Designing a helical minibinder against a cupin

A histidine stands out on this target, set among the tyrosines and aliphatic side chains of its strands, with a ring that offers a partner both a hydrogen bond and a surface to lean on. The target is a cupin from Gammaproteobacteria, and our starting point is a 72-residue minibinder that meets it with its second and third helices.

Here is the target: MKNFYFCKILSLLVLIVWSGQLYAADAPLNTTFELPAMLQGQEMRIVEVNLAPGQASSPHRHNAHVYVYVLQGEVEMQVRGGPIRRLKVGDTFYELPDDIHQVSRNVSTSAPAKFLVHMIKKAGEPATVPVP

And here is the starting binder: QEFSFEERLERALKRAKKIVKEFRENEGGDSPDAQAFLVLPIVARVHRRFPGQSPKEVVEAQKIILDAVFSQ

Predicted starting complex, target first:
């Protein structure tokens, strides 16, 4: 059994007292919404990714049109077969449905990195699929 | 710093309408891929208009703009 009681009280206080959904200590953004009717069968998935100092993600694909926007820190990103891109706050990165995201890593050994991943994907499909 | 959230939203919406107009004038297609190439630039522009805003606020602005541009 988890410490449900104390975690619930603290979460409620943060949301009520400090407008918690805007507070930096809240959970990373992870949301999905239907796109307008002309894009039937597709959805927008938006995920905030946080990489600890030195952290890297494993190679993966999204089977989606992907737009990345860097929020904090500095990262390297690469679509397999393409150049490695070094990205700072405000820089962007794009992936096509057939692309494999080969490199996604925080280049800092001392500071975290954050970025938003926007995906236009087929509804009901996984957002991320590991690849070798 | 001079622009309110509402003013930033209006400016982003104006830009989004221009993107849609140019897409249609350049004979953009109706396929899912073509529609993604229309939607993603709109989404990307919101980040430029809302520097320093939380991810939730930017996403809310993106939703409002997409609804306004494509539902009318």
């Amino acid at each position: 059994m988890k410490n449900f009681y104390f975690c619930k009280i603290l979460s409620l206080l943060v949301l009520i007292v400090w407008s918690g959904q805007l507070y930096a200590a809240d959970a990373p953004l992870n949301t999905t919404f239907e796109l307008p009717a002309m894009l039937q069968g597709q959805e927008m998935r938006i995920v905030e990714v946080n990489l600890a100092p030195g952290q890297a993600s494993s190679p993966h694909r999204h089977n989606a049109h992907v737009y990345v926007y860097v929020l904090q820190g500095e990262v390297e990103m690469q679509v397999r077969g393409g150049p490695i891109r070094r990205l700072k706050v405000g820089d962007t990165f794009y992936e096509l449905p057939d692309d494999i995201h080969q490199v996604s890593r925080n280049v800092s050994t001392s500071a975290p990195a954050k970025f938003l991943v926007h995906m236009i994907k087929k509804a009901g499909e996984p957002a991320t699929v590991p690849v070798p | 710093q001079e622009f309110s959230f509402e003013e930033r939203l209006e400016r982003a919406l104006k830009r989004a309408k221009k993107i849609v107009k140019e897409f249609r004038e350049n004979e953009g297609g109706d396929s899912p891929d073509a529609q993604a190439f229309l939607v993603l630039p709109i989404v990307a522009r919101v980040h430029r208009r809302f520097p320093g805003q939380s991810p939730k606020e930017v996403v809310e602005a993106q939703k409002i703009i997409l609804d306004a541009v494509f539902s009318q």

That histidine is the target's His118, and a second one, His65, lies near the start of binder helix 2. Every structure and effect we discuss is a model's prediction, untested by experiment. Each variant is made from the best design so far, which I call the template.

Variant 1. We begin in helix 3 with Q62E/F70M. The binder's Gln62 grazes the target's Ile46 and His118, while its Phe70 rests on target loop residues Pro36 and Met38. The resulting complex is likely about as tight as the template's, so we keep the starting design. The binder shifts, Glu62 hydrogen-bonds to target His118, and Met70 only brushes target Pro36. A gain at one position may offset a loss at the other.

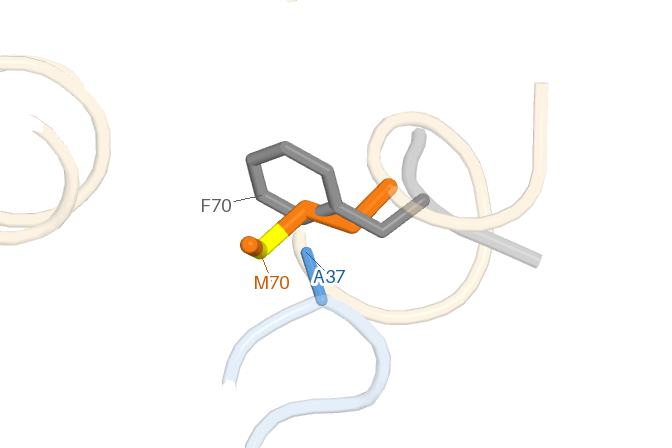
F70M near target Ala37, with the old binder laid onto the new pose, the old side chain in gray, the new one in orange and the target residue in blue. Only one of the repeated predictions is pictured each time, with dashes for its possible hydrogen bonds; some don't hold up in repeat predictions, and the text doesn't count them.

Variant 2. Next comes Q35V/E57R. Binder Gln35, in helix 2, lies against target Leu39, and Glu57, in helix 3, has no lasting partner on the target. After these edits, we expect affinity on a par with the template, which stays. Val35 still meets the leucine and Arg57 engages nothing steadily, which may explain the tie, although binder Asp33 stops leaning on target His65.

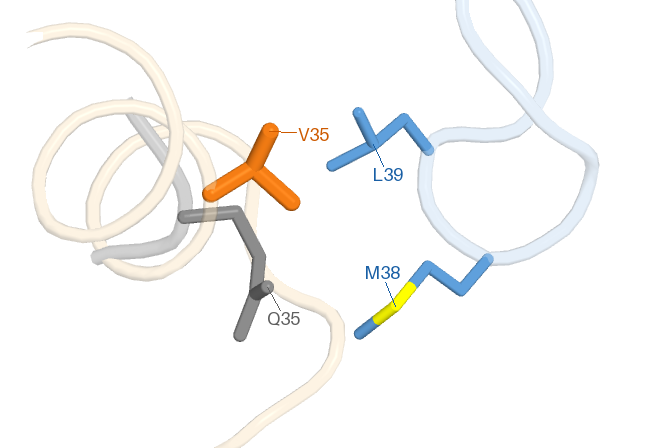
Q35V beside the target's Met38 and Leu39.

Variant 3. Now take D33Q/P55F. The binder's Asp33 touches and hydrogen-bonds to target His65, and its Pro55, in helix 3, sits on target Leu71 and Leu116. The predicted outcome for binding is a decline. Phe55 keeps both leucines and adds target Glu48 and Lys114, but Gln33 lets go of His65, as does binder Ala36. That loss may be the cost, though we cannot separate it from the bulky replacement of the proline.

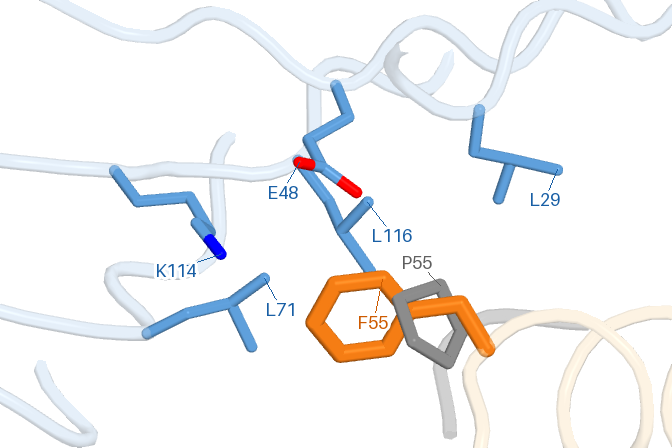
P55F among the target's Leu29, Glu48, Leu71, Lys114 and Leu116.

Variant 4. With V39K/K63E we edit both helices, where binder Val39 contacts target Ile120 and binder Lys63 lies along target Phe33. With these in place, the modelled binder appears to underperform the template badly. No reliable pose emerges, so we have no new contacts to read. Burying a charge against isoleucine is a plausible penalty, and the charge reversal at 63 may contribute.

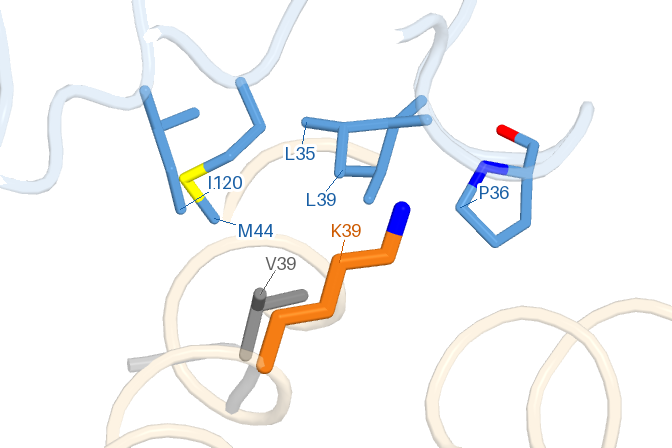
V39K laid onto the earlier design's pose, with target Leu35, Pro36, Leu39, Met44 and Ile120.

Variant 5. In D33N/K63M we return to the binder's aspartate on target His65 and its lysine on target Phe33. Relative to the template, computed binding deteriorates. The pose moves, Met63 stays on the phenylalanine, and Asn33 keeps the hydrogen bond but no longer nestles against the histidine. Perhaps a carboxylate suits that spot better than an amide, but neither edit is tested alone.

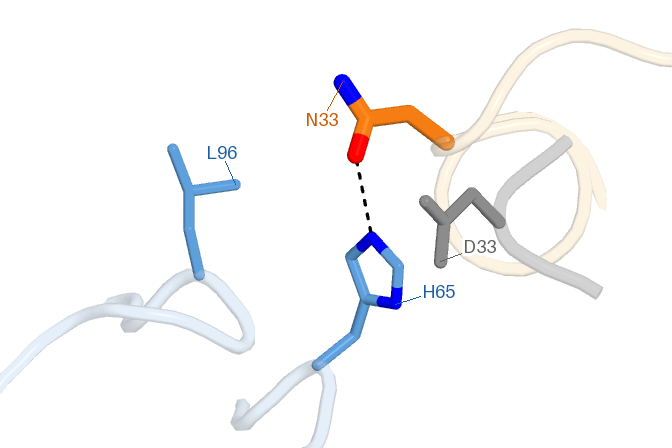
D33N with target His65 and Leu96, the old binder superimposed on the new pose.

Variant 6. Consider V39T/H47R/L66V. Binder Val39 touches target Ile120, and binder Leu66 touches target Phe33. The binder's His47, in helix 2, meets target Tyr69 and His118, hydrogen-bonding to the latter. This complex is likely no tighter or looser than the template's. Thr39 keeps its partner, Val66 moves to target Pro36, and Arg47 preserves the hydrogen bond while lying across target Tyr67, Tyr69 and Leu116. Contacts gained and lost elsewhere seem to balance, and the template stands.

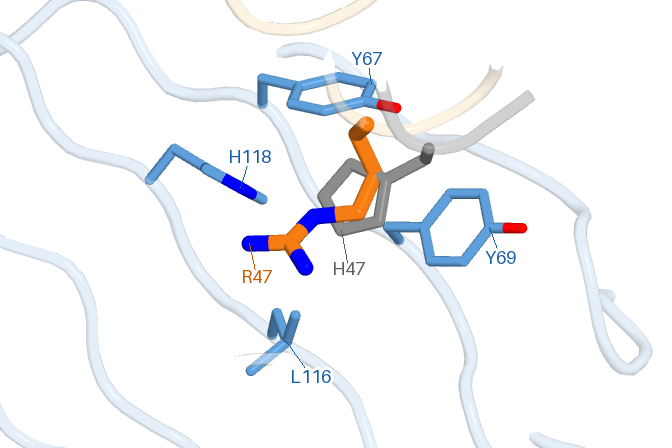
H47R with the target's Tyr67, Tyr69, Leu116 and His118.

Variant 7. L40Q/H47M changes that same binder histidine along with Leu40, which sits against target His65 and Ile120. After these edits, the prediction is parity in affinity, so we still hold the starting design. Gln40 turns to target Tyr67 and Tyr94, and Met47 rests on target Tyr69 and Leu116. The hydrogen bonds to both target histidines disappear, but binder Pro32 picks up contacts, including a backbone hydrogen bond to target Gln42, which may compensate.

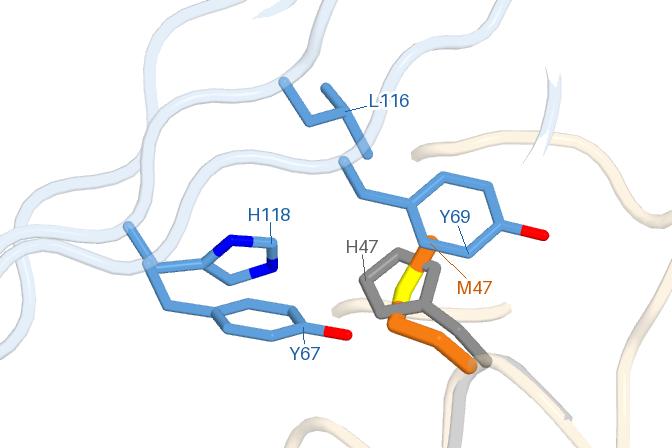
H47M with target Tyr67, Tyr69, Leu116 and His118, the old binder overlaid on the new pose.

Variant 8. Now we have P32L/L40F/D67Q. In the binder, Pro32 only skims target Gln42, Leu40 meets target His65 and Ile120, and Asp67 makes no stable contact. The computed outcome for binding is an improvement, and all three edits enter the template. Leu32 settles on target Gln42 and His65. Phe40 keeps the leucine's partners and adds target Val66, Tyr67 and Tyr94, while binder Gln67 stays uninvolved. An aromatic ring plausibly fills this tyrosine-rich patch better, though the credit belongs to the set.

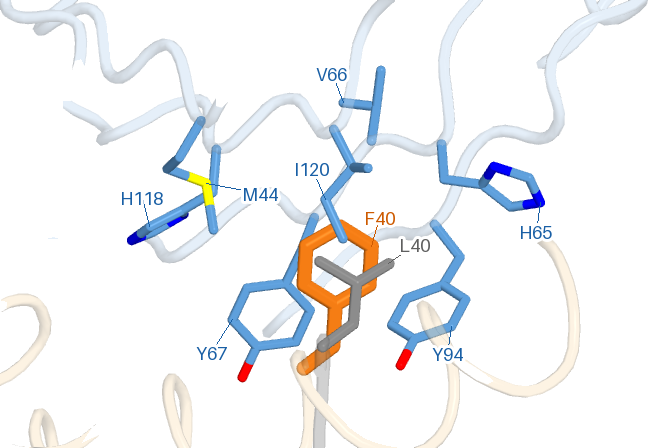
L40F amid target Met44, His65, Val66, Tyr67, Tyr94, His118 and Ile120.

Variant 9. L32F/V43K/L66V alters three binder contacts: Leu32 on target Gln42 and His65, Val43 on target Tyr67 and His118, and Leu66 on target Phe33. So edited, the binder is predicted to fall far short of the template, and it cannot be placed with confidence. Since L66V is tolerated in variant 6, I suspect the charge at 43, where valine fits against two rings, although the larger residue at 32 could also interfere.

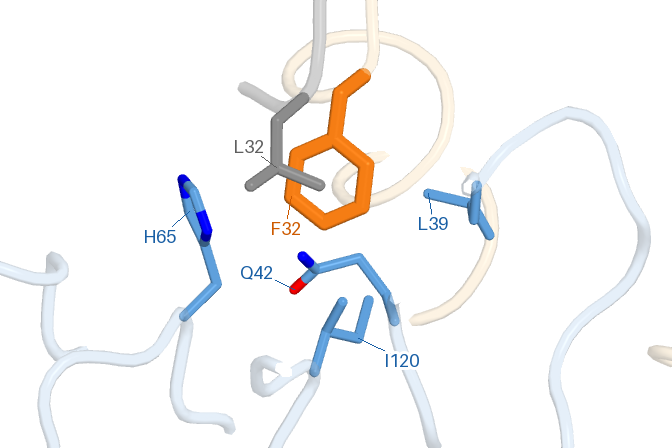
L32F placed on the earlier design's pose, with target Leu39, Gln42, His65 and Ile120.

Variant 10. H47Y/F70Y replaces the binder's histidine on target Tyr69 and His118, and its phenylalanine on target Pro36 and Met38. Against the template, predicted binding weakens. Both tyrosines keep those partners, and Tyr47 retains the hydrogen bond while adding target Leu116. Binder Leu32 trades target His65 for Leu39, but the contacts do not really explain this result.

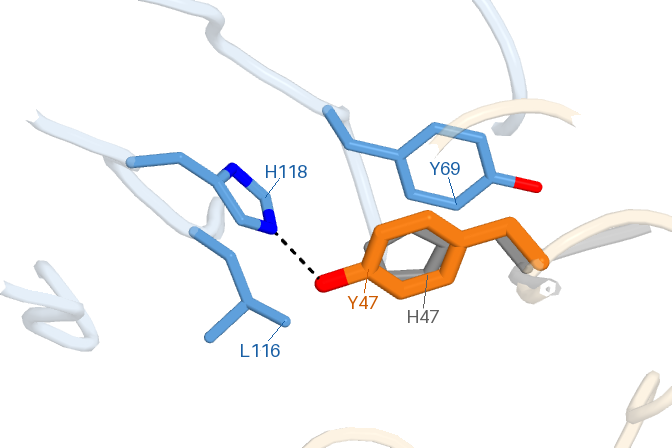
H47Y beside the target's Tyr69, Leu116 and His118.

Variant 11. Take F40N/K63S/F70H. Binder Phe40 covers the patch around target Tyr67 and Tyr94, while binder Lys63 and Phe70 cover target Phe33 and the loop after it. The complex is likely far looser than the template's, and no dependable pose is found. Shrinking two side chains and making a ring polar probably strips too much nonpolar surface from both helices at once.

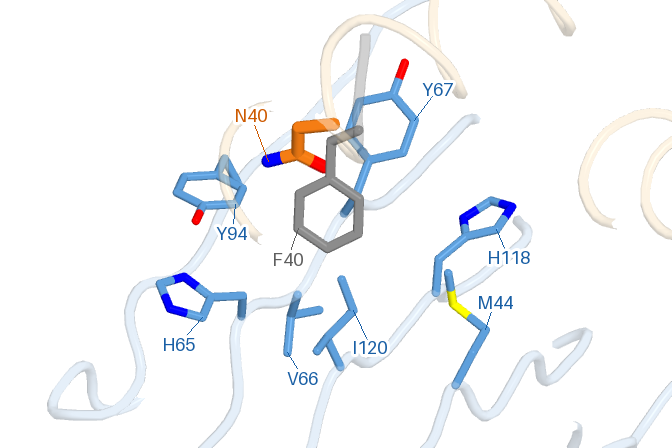
F40N with target Met44, His65, Val66, Tyr67, Tyr94, His118 and Ile120.

Variant 12. In V39I/Q62I, the binder residues concerned are Val39, on target Ile120, and Gln62, lightly touching target Ile46 and His118. After these edits, we expect a gain in affinity, and both are carried forward. Ile39 keeps the same partner, Ile62 just brushes target Phe33, Ile46 and His118, and binder Pro55 loses target Leu71. The contacts reveal little, though extra hydrocarbon in largely nonpolar surroundings is a reasonable guess.

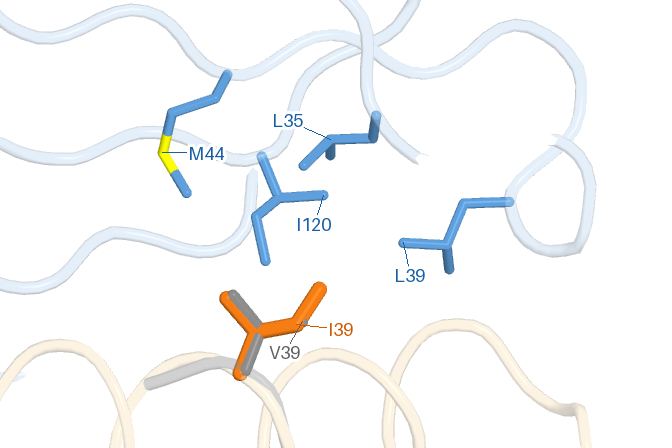
V39I among the target's Leu35, Leu39, Met44 and Ile120.

Variant 13. I39K/A44L stays within binder helix 2, where Ile39 contacts target Ile120 and Ala44 now only grazes target Tyr67. The modelled outcome for binding is a steep decline. The binder slides, with Lys39 moving to target Leu96 and Leu44 pressing on target Tyr67 and Thr92. Binder Leu32, Asp33 and Gln35 all lose interactions. Lysine at 39 has now accompanied two large losses, suggesting that this nonpolar spot rejects its charge, though the leucine may also push the helix away.

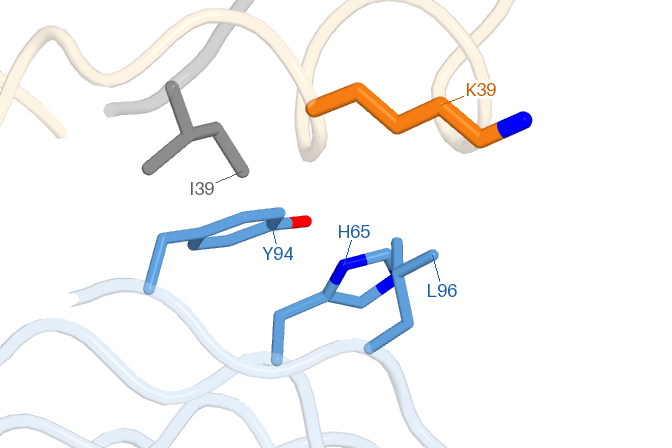
I39K with target His65, Tyr94 and Leu96, the old binder laid onto the new pose.

Variant 14. F3L/A44G pairs the binder's Phe3, a loop residue without steady target contact, with that same alanine near target Tyr67. With both edits in place, the binder is predicted to outbind the template, and it takes over that role. Leu3 remains out of contact, and Gly44 skims target Tyr67 and Tyr69. Meanwhile binder Arg48 now lies on Tyr69 and hydrogen-bonds to the backbone of target Gly90. Glycine usually costs helix stability, but removing a methyl may allow a closer approach here. We cannot exclude a contribution from F3L.

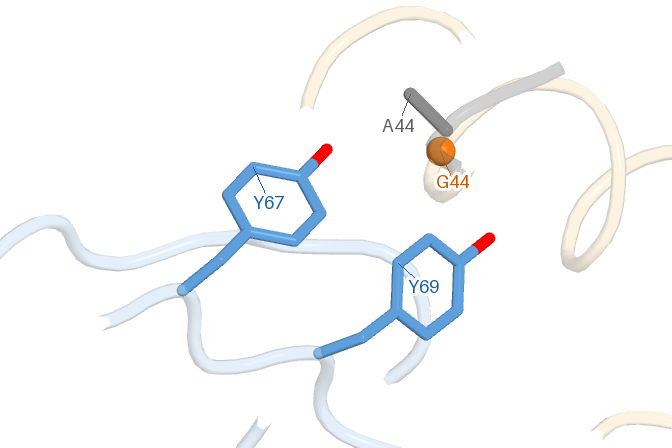
A44G next to the target's Tyr67 and Tyr69.

Variant 15. Now consider L32V/I62Y. Binder Leu32 rests on target Gln42 and His65, and binder Ile62 is just within reach of target Phe33, Ile46 and His118. Relative to the template, computed binding deteriorates sharply. Yet Tyr62 engages all three neighbours and hydrogen-bonds to His118, while Val32 loses His65. A short, branched residue may suit the start of helix 2 poorly, or the tyrosine may crowd the interface. The contacts alone do not account for so large a drop.

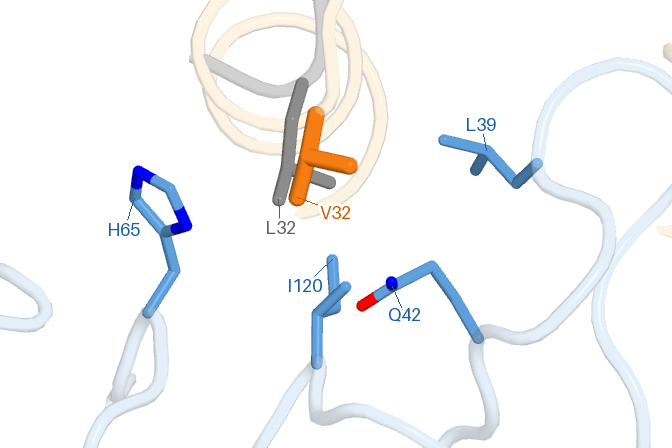
L32V with the target's Leu39, Gln42, His65 and Ile120.

Variant 16. P55V/K63N edits binder helix 3, where Pro55 now sits on target Leu29 and Leu116, and Lys63 on target Phe33. The complex is likely about as tight as the template's, so neither edit is kept. Both new residues retain those partners, Val55 adds target Glu48, and binder Gln67 hydrogen-bonds to the backbone of target Glu34, while binder Lys56 leaves target Leu29. The packing seems to be rearranged without net benefit.

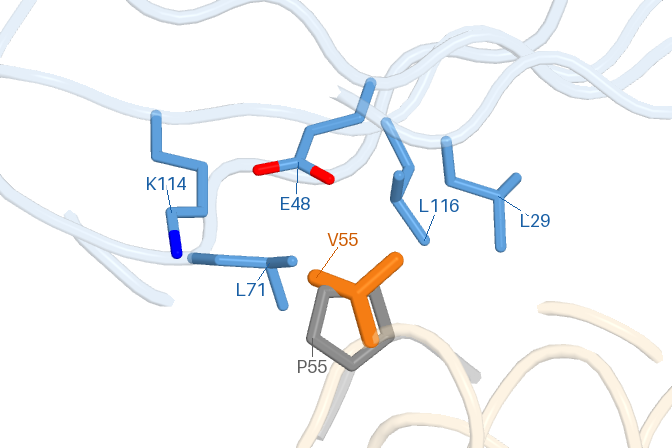
P55V among target Leu29, Glu48, Leu71, Lys114 and Leu116.

Our best design is therefore variant 14, which carries F3L/P32L/V39I/L40F/A44G/Q62I/D67Q. It has a confidently modelled interface and is predicted to bind far better than the start.

Here is its sequence: QELSFEERLERALKRAKKIVKEFRENEGGDSLDAQAFLIFPIVGRVHRRFPGQSPKEVVEAIKIILQAVFSQ

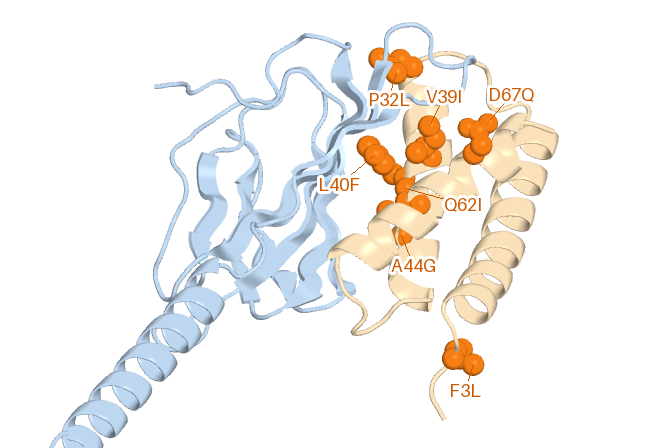
The whole final complex, with the target in pale blue, the binder in pale orange and the side chains that differ from the start as orange spheres.

So what does this target want? Every edit comes in company, so preferences at single positions are inferences. The predictions favor a largely nonpolar face on binder helix 2: leucine at 32 against target Gln42 and His65, isoleucine at 39 on target Ile120, phenylalanine at 40 in the patch around target Tyr67 and Tyr94, and valine at 43 by target His118. They also favor glycine at 44, with binder Arg48 reaching target Tyr69 and Gly90. Aspartate at 33 and histidine at 47 supply hydrogen bonds to the target's histidines, although arginine and methionine are tolerated at 47.

On binder helix 3, Pro55, Val59, Lys63, Leu66 and Phe70 cover the target's nonpolar residues, with isoleucine favored at 62. There is some latitude here, since valine at 55 or 66, asparagine at 63 and methionine at 70 all appear in ties.

The predictions argue against lysine at binder positions 39 and 43, bulk at 44, replacing Leu32 or Asp33, and trading both interface phenylalanines for polar residues. Tyrosine at 47, 62 or 70 appears only in variants with weaker predicted binding, even where it keeps or adds contacts. Overall, they favor nonpolar side chains sized to the space available over additional hydrogen bonds.